# Redesigning a nanobody against a DUF7661 protein

The target is a DUF7661 domain-containing protein from Gammaproteobacteria.

Target sequence: MTDNTSVRLDVFGRRITVVQGSDRWQAYYTSGDGKRRPVDGLVIPANRSEAEMIRYVADICHEWASPSHSEVVVLSESGPREEH

Starting nanobody, numbered sequentially along the chain: QVQLVESGGGSVQAGGSLRLSCAASGKTSSILLMGWFRQAPGKEREGVAALNVIGGSTYYADSVKGRFTVSLDNAKNTVYLQMNSLKPEDTALYYCAAGRVRLTPTLRPEDYNYWGQGTQVTVSA

Computed backbone of the complex, before any changes:
């Protein structure tokens, strides 16, 4: 995986990683087997801010929501740094 | 790094109105939520109002519903709290907060990453 801007999300219980490319943000399912499976149907222009991208993902994937998984959450890659 | 600066606090008689402002600066493009919290002496900090910066959805504490309105000026990265029909129990230090974790407006302090210094609101009988 190259050094691009990348955001880890829990999208209504499904974990995806969204990476900013030159033309678009690209979304992938996060899996433990190392294989990158693209999330179909997510076409997000690269000029969208991180916040706008996250809102777009929530809107497009809204059918993934269930009573027990009703939110989109930004996940920390390594936990908080000790910065106070 | 995000900096938050509150203004608009002051003293007012019961039944009066105040409008608080919170200007956000720095790396604001990743902010999802803006919220208002308050803390009175000897009490725990409590959430007052929150909104989603992109979609505009809001959530209010029961104690302020119908009296307080949170709003956003997108062009100025500024969130407001319009406080009407103020009561002595609204007296507190009011804090602005910004969160990068969730889209749903919440009144949980742990969902907010950045905090202002606070502005005092005092409501006399």

All structures and outcomes here come from computer prediction, and none has been confirmed by experiment.

## CDR2 and the target helix

What does Ile54Val do in the nanobody's CDR2?

Prediction: The variant performs about as well in silico as the starting design, which remains the baseline. Isoleucine rests against Ala51 and Arg55 on a helix of the target, and valine reaches both despite being one carbon smaller. That extra carbon appears to add little.

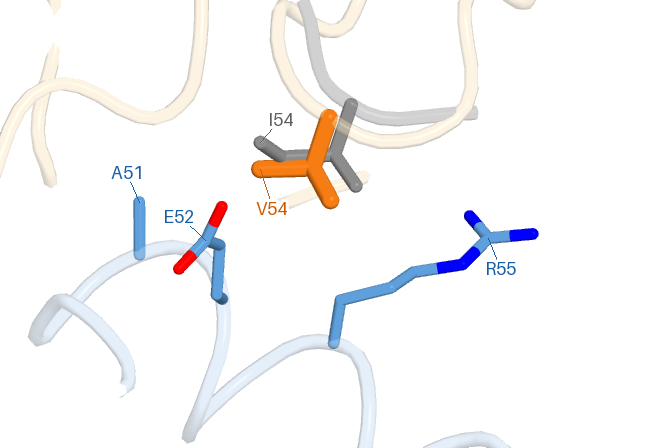
Ile54Val beside target Ala51, Glu52 and Arg55, with the old side chain in gray, the new one in orange and target residues in blue. These views use one predicted model apiece and draw its polar contacts as dashes; the discussion ignores those that don't recur across predictions.

How does Gly55Phe fare, one position along CDR2?

Prediction: This change is expected to hurt, and it is dropped. The nanobody's glycine only grazes target Arg55, and with phenylalanine the complex has no reliable predicted arrangement. The ring may not fit, or the loop may need a backbone shape that glycine adopts more easily.

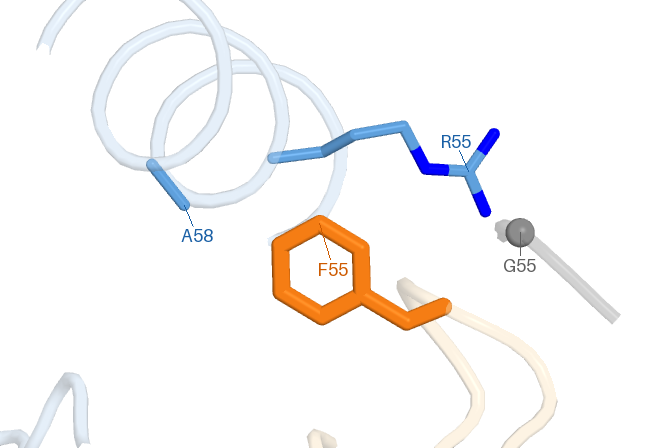
Gly55Phe with target Arg55 and Ala58.

What about a larger side chain at nanobody position 54, with Ile54Trp?

Prediction: It is expected to make little difference, so the baseline stands. Tryptophan still lies against target Arg55 but gives up the contact with Ala51. Since valine and tryptophan both serve, this position seems to accept hydrophobic side chains of very different sizes.

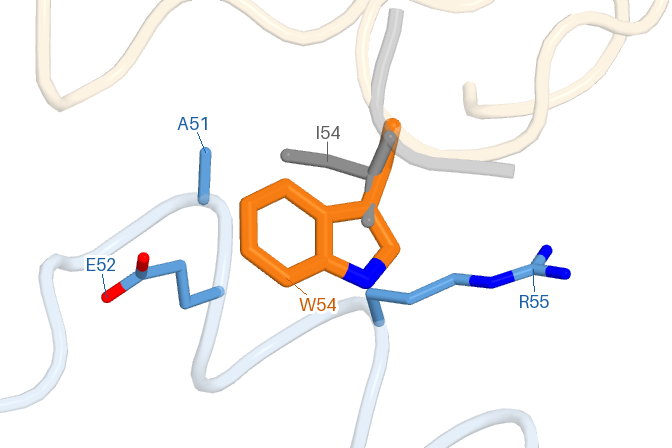
Ile54Trp with target Ala51, Glu52 and Arg55.

## CDR3 and the loop around target Glu71

What happens when Thr104Arg adds a positive charge to CDR3?

Prediction: The variant outperforms the baseline in silico and takes its place. Threonine has no consistent contact with the target, whereas the longer arginine just reaches target Glu71, which already forms a salt bridge with the nanobody's Arg102. The new contact is faint, but a second positive charge near this acidic residue plausibly explains the gain.

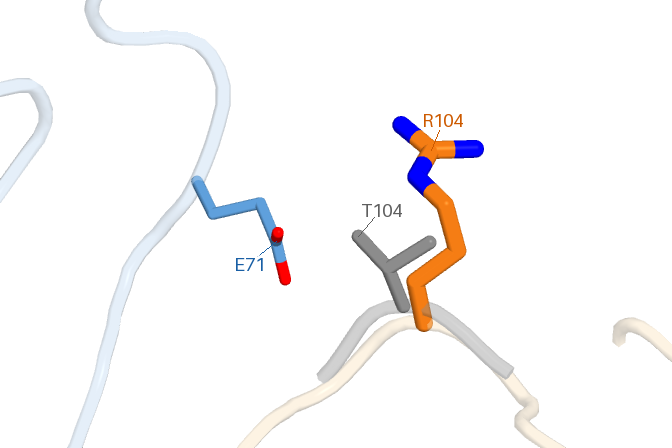
Thr104Arg with target Glu71.

## CDR1, CDR2 and the start of the helix

How does the nanobody respond to Leu32Ile in CDR1?

Prediction: It underperforms in silico by a wide margin, so leucine stays. Leu32 sits against target Ala51 and Ile54, and the isoleucine variant cannot be placed on the target with confidence. The two side chains have the same atoms, but isoleucine branches closer to the backbone. This hydrophobic patch probably selects for shape as well as greasiness.

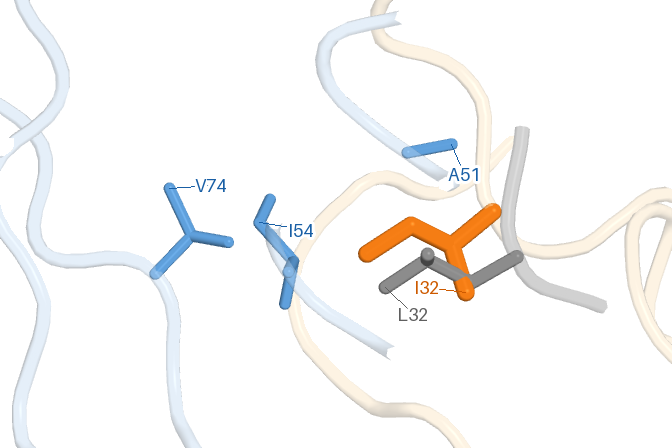
Leu32Ile with target Ala51, Ile54 and Val74.

What is the effect of Asn52Phe in CDR2?

Prediction: The change is expected to hurt badly and is not kept. Asparagine makes only glancing contact with target Arg55, yet replacing it leaves no dependable model of the complex. A bulky ring may crowd the helix or disturb CDR2 itself. A residue that hardly meets the target can still be hard to replace.

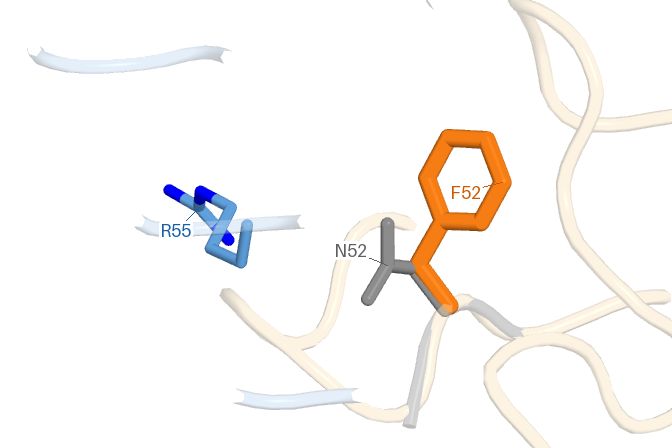
Asn52Phe, laid onto the earlier design's pose, with target Arg55.

Where does Leu33Asn, a polar swap in CDR1, leave the design?

Prediction: It is expected to help, and it joins Thr104Arg in the baseline. Neither residue at position 33 contacts the target consistently. The differences appear in CDR3, where Leu103 gains a backbone hydrogen bond to target Val72 and packs against that residue while losing touch with target Ile54. The benefit may therefore be indirect, through how CDR3 settles against the target's strand.

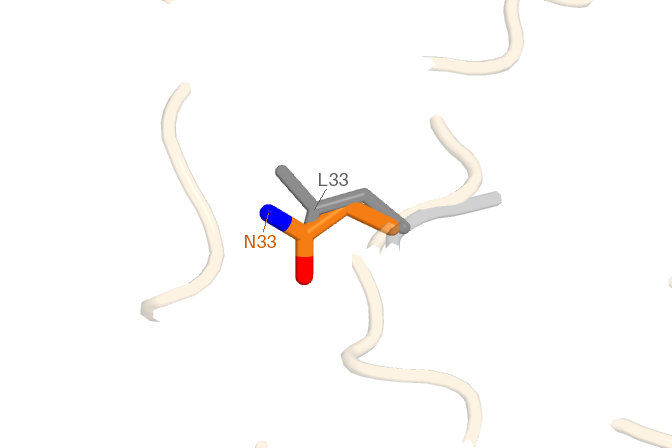
Leu33Asn, with no target residue close enough to be drawn.

What does Ser29Arg bring to CDR1?

Prediction: This variant underperforms in silico and is set aside. Serine's backbone forms a hydrogen bond with the backbone of target Ala51. Arginine keeps that bond and adds packing against target Ser49, so the contacts alone do not explain the decline. A long, flexible side chain may be awkward to accommodate where the helix begins.

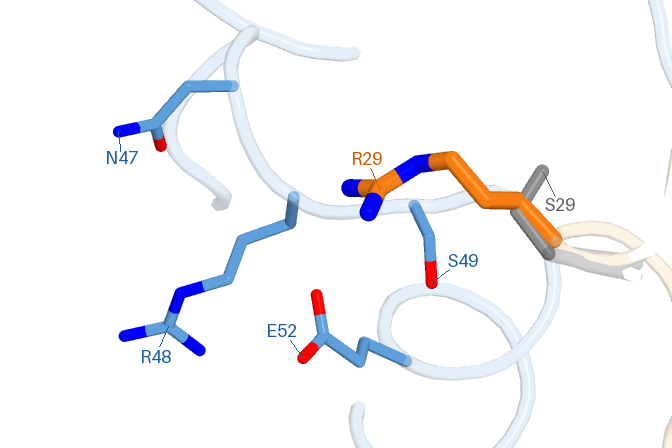
Ser29Arg with target Asn47, Arg48, Ser49 and Glu52.

And what if Ser29Gly removes that side chain altogether?

Prediction: The glycine variant outperforms the baseline in silico and is carried forward. The hydrogen bond to target Ala51 survives, as it needs only backbone atoms. With glycine ahead of serine and serine ahead of arginine, the trend suggests that less bulk or more backbone freedom suits this spot.

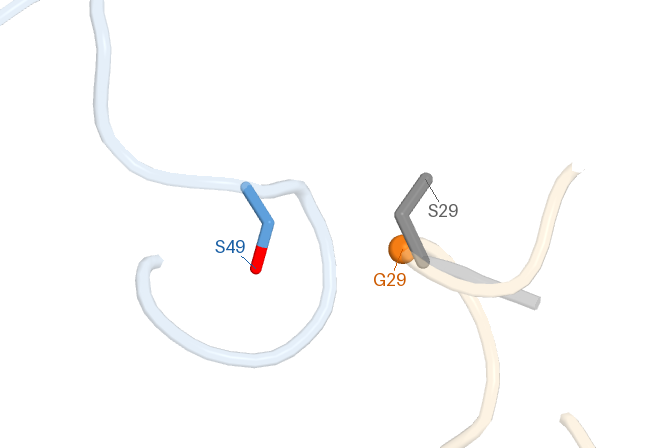
Ser29Gly with target Ser49.

How does Ile54Val behave in the updated nanobody?

Prediction: No real effect is expected, and isoleucine is retained. In this baseline it lies against target Glu52 as well as Ala51 and Arg55. Valine preserves all of these contacts, which fits its unchanged performance.

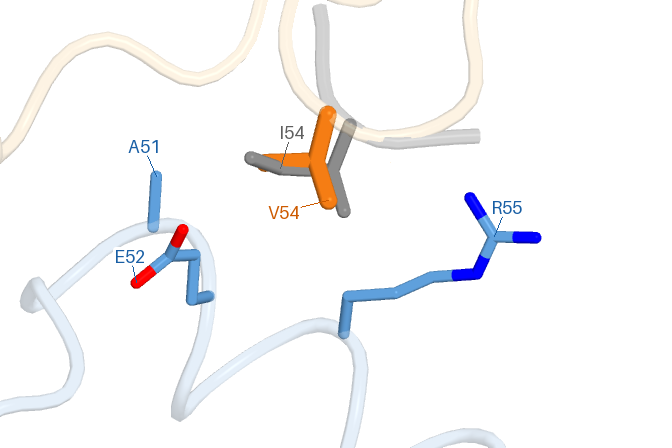
Ile54Val with target Ala51, Glu52 and Arg55.

## CDR3 between the helix and the strand

What comes of exchanging one basic residue for another in CDR3, with Arg104Lys?

Prediction: The two are about level in silico, so arginine stays. Arginine brushes target Ser70 and Glu71, while lysine brushes only Ser70. As lysine matches arginine, and arginine improves on threonine, a long, positively charged side chain may matter more here than any particular contact.

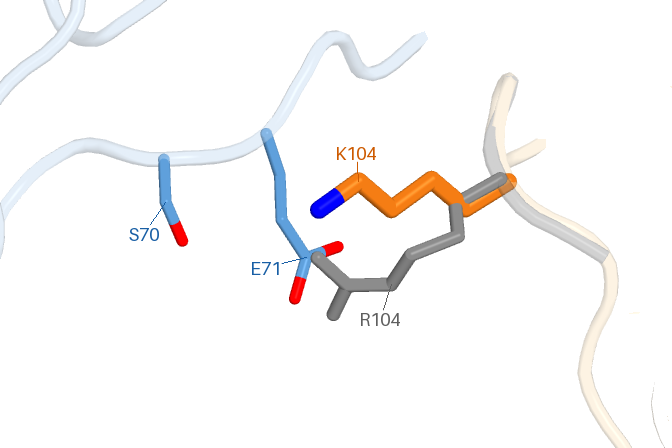
Arg104Lys with target Ser70 and Glu71.

How does Arg100Tyr, also in CDR3, compare with the baseline?

Prediction: It is expected to hurt, and the baseline holds. Arg100 forms a salt bridge with Glu50 on the target helix. Uncharged tyrosine cannot replace that pairing and only skims target Val74 and Arg81, while the nanobody shifts its position on the target. The salt bridge likely helps to fix the orientation.

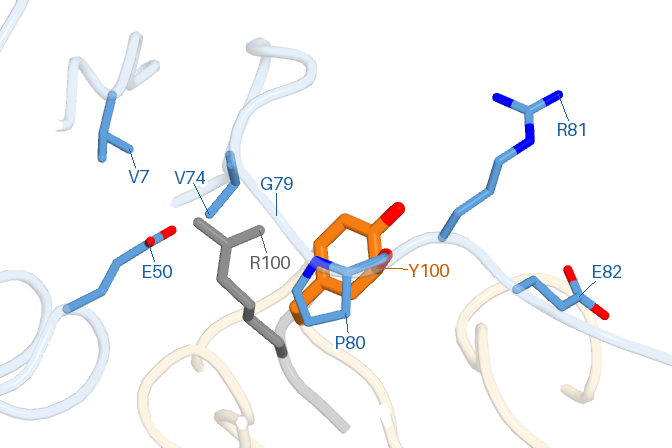
Arg100Tyr with nearby target residues, including Glu50, Val74 and Arg81.

What does Leu103Ile do in the same loop?

Prediction: The variant underperforms in silico, so it is discarded. Leucine spans the target's helix and strand, packing against Arg55 and Val72. Isoleucine keeps both the packing and the backbone hydrogen bond with Val72, but trades Arg55 for target Ile54. Leucine's branched tip may be better placed to rest on the hydrocarbon stem of that arginine.

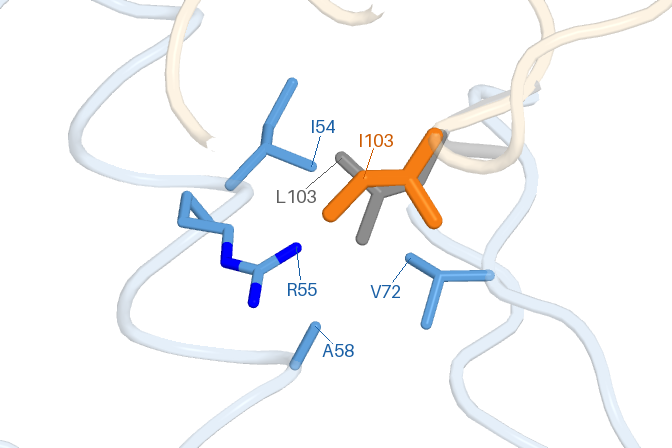
Leu103Ile with target Ile54, Arg55, Ala58 and Val72.

What follows when Pro105Val replaces a proline in CDR3?

Prediction: This change is expected to help, and the variant becomes the baseline. Neither proline nor valine makes lasting contact with the target, although the nanobody's Arg100 now packs against target Glu50 in addition to pairing with its charge. Proline restricts the backbone, so removing it may let the loop settle more comfortably.

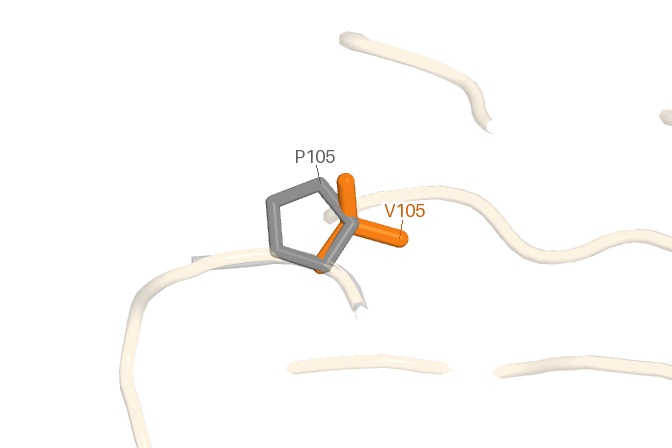
Pro105Val, with no target residue close enough to be drawn.

## CDR2 and CDR1 around target Ala51

With CDR3 altered, how does the nanobody take Ile54Val?

Prediction: It again performs on a par with the baseline in silico and is not adopted. Valine keeps the contacts with target Ala51, Glu52 and Arg55. The packing of Arg100 against target Glu50 disappears at no evident cost, which suggests that this contact alone does not account for the benefit of Pro105Val.

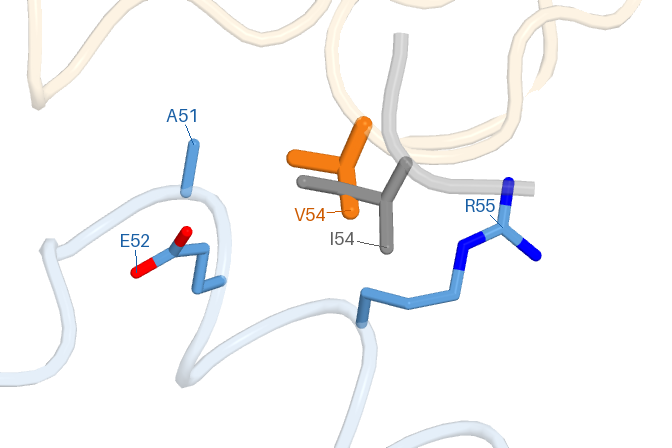
Ile54Val in the Pro105Val background, with target Ala51, Glu52 and Arg55.

What is the result of Ile31Trp in CDR1?

Prediction: The variant falls far behind, heavily underperforming in silico, and is rejected. Isoleucine has only marginal contact with target Ala51, and tryptophan leaves the position of the nanobody uncertain. Its large ring system may disrupt a loop in which Gly29, Ser30 and Leu32 all meet the helix.

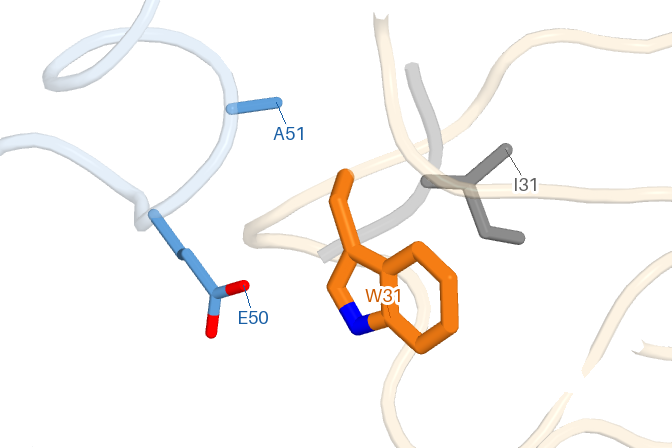
Ile31Trp, laid onto the earlier design's pose, with target Glu50 and Ala51.

What about a smaller residue there, with Ile31Val?

Prediction: It is expected to be roughly neutral, leaving the baseline unchanged. Valine grazes target Ala51 just as isoleucine does, and the nanobody's Arg100 again loses its packing against target Glu50 without apparent penalty. Position 31 seems to tolerate a little trimming far better than a large increase in size.

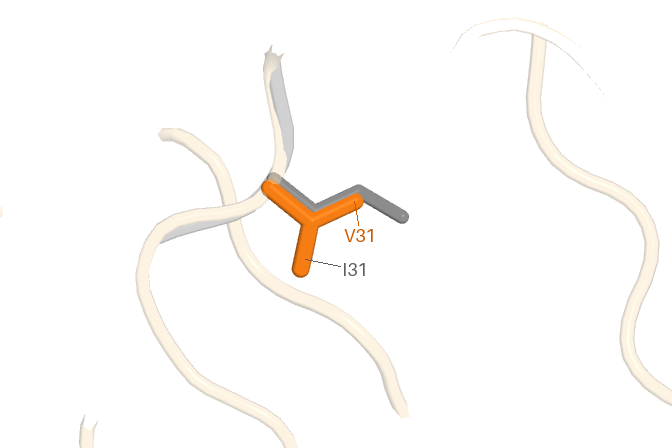
Ile31Val, with no target residue close enough to be drawn.

## The whole interface

The best design carries Ser29Gly, Leu33Asn, Thr104Arg and Pro105Val. It far outperforms the starting nanobody in silico, and its interface is predicted with confidence.

Final sequence: QVQLVESGGGSVQAGGSLRLSCAASGKTGSILNMGWFRQAPGKEREGVAALNVIGGSTYYADSVKGRFTVSLDNAKNTVYLQMNSLKPEDTALYYCAAGRVRLRVTLRPEDYNYWGQGTQVTVSA

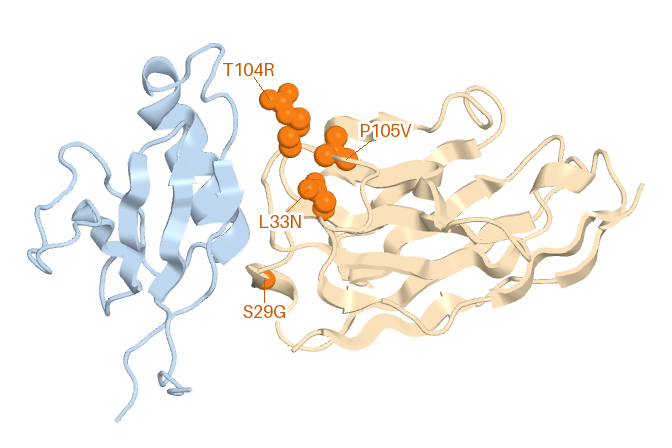
The final complex, with the target in pale blue, the nanobody in pale orange and the side chains that differ from the start as orange spheres.

## What this target wants from a binder

The predictions favor a binder that grips both the target helix from Glu50 to Arg55 and the strand from Val72 to Val74. Backbone hydrogen bonds secure each: nanobody Gly29 bonds to target Ala51, Val101 to target Val74, and Leu103 to target Val72.

Hydrophobic packing calls for leucine at nanobody position 32, against target Ala51 and Ile54, and at position 103, against target Arg55 and Val72. Nanobody position 54 is more forgiving, with isoleucine, valine and tryptophan performing alike.

The target's glutamates favor positive partners. In the final model, nanobody Arg100 pairs with target Glu50, whose side chain also has Ser30 of CDR1 nearby, while Arg102 and Arg104 both form salt bridges with target Glu71. Arg102 also packs against target Val73, and Arg104 forms hydrogen bonds with target Ser70. Lysine does about as well at 104 in the earlier baseline where it is tried.

Among the nanobody's supporting positions, the predictions prefer glycine at 29, isoleucine or valine at 31, asparagine at 33 and valine at 105, the latter two without steady target contact. They argue against large aromatic residues at 31, 52 and 55, arginine at 29, isoleucine in place of either interface leucine, and trading the charge at 100 for tyrosine.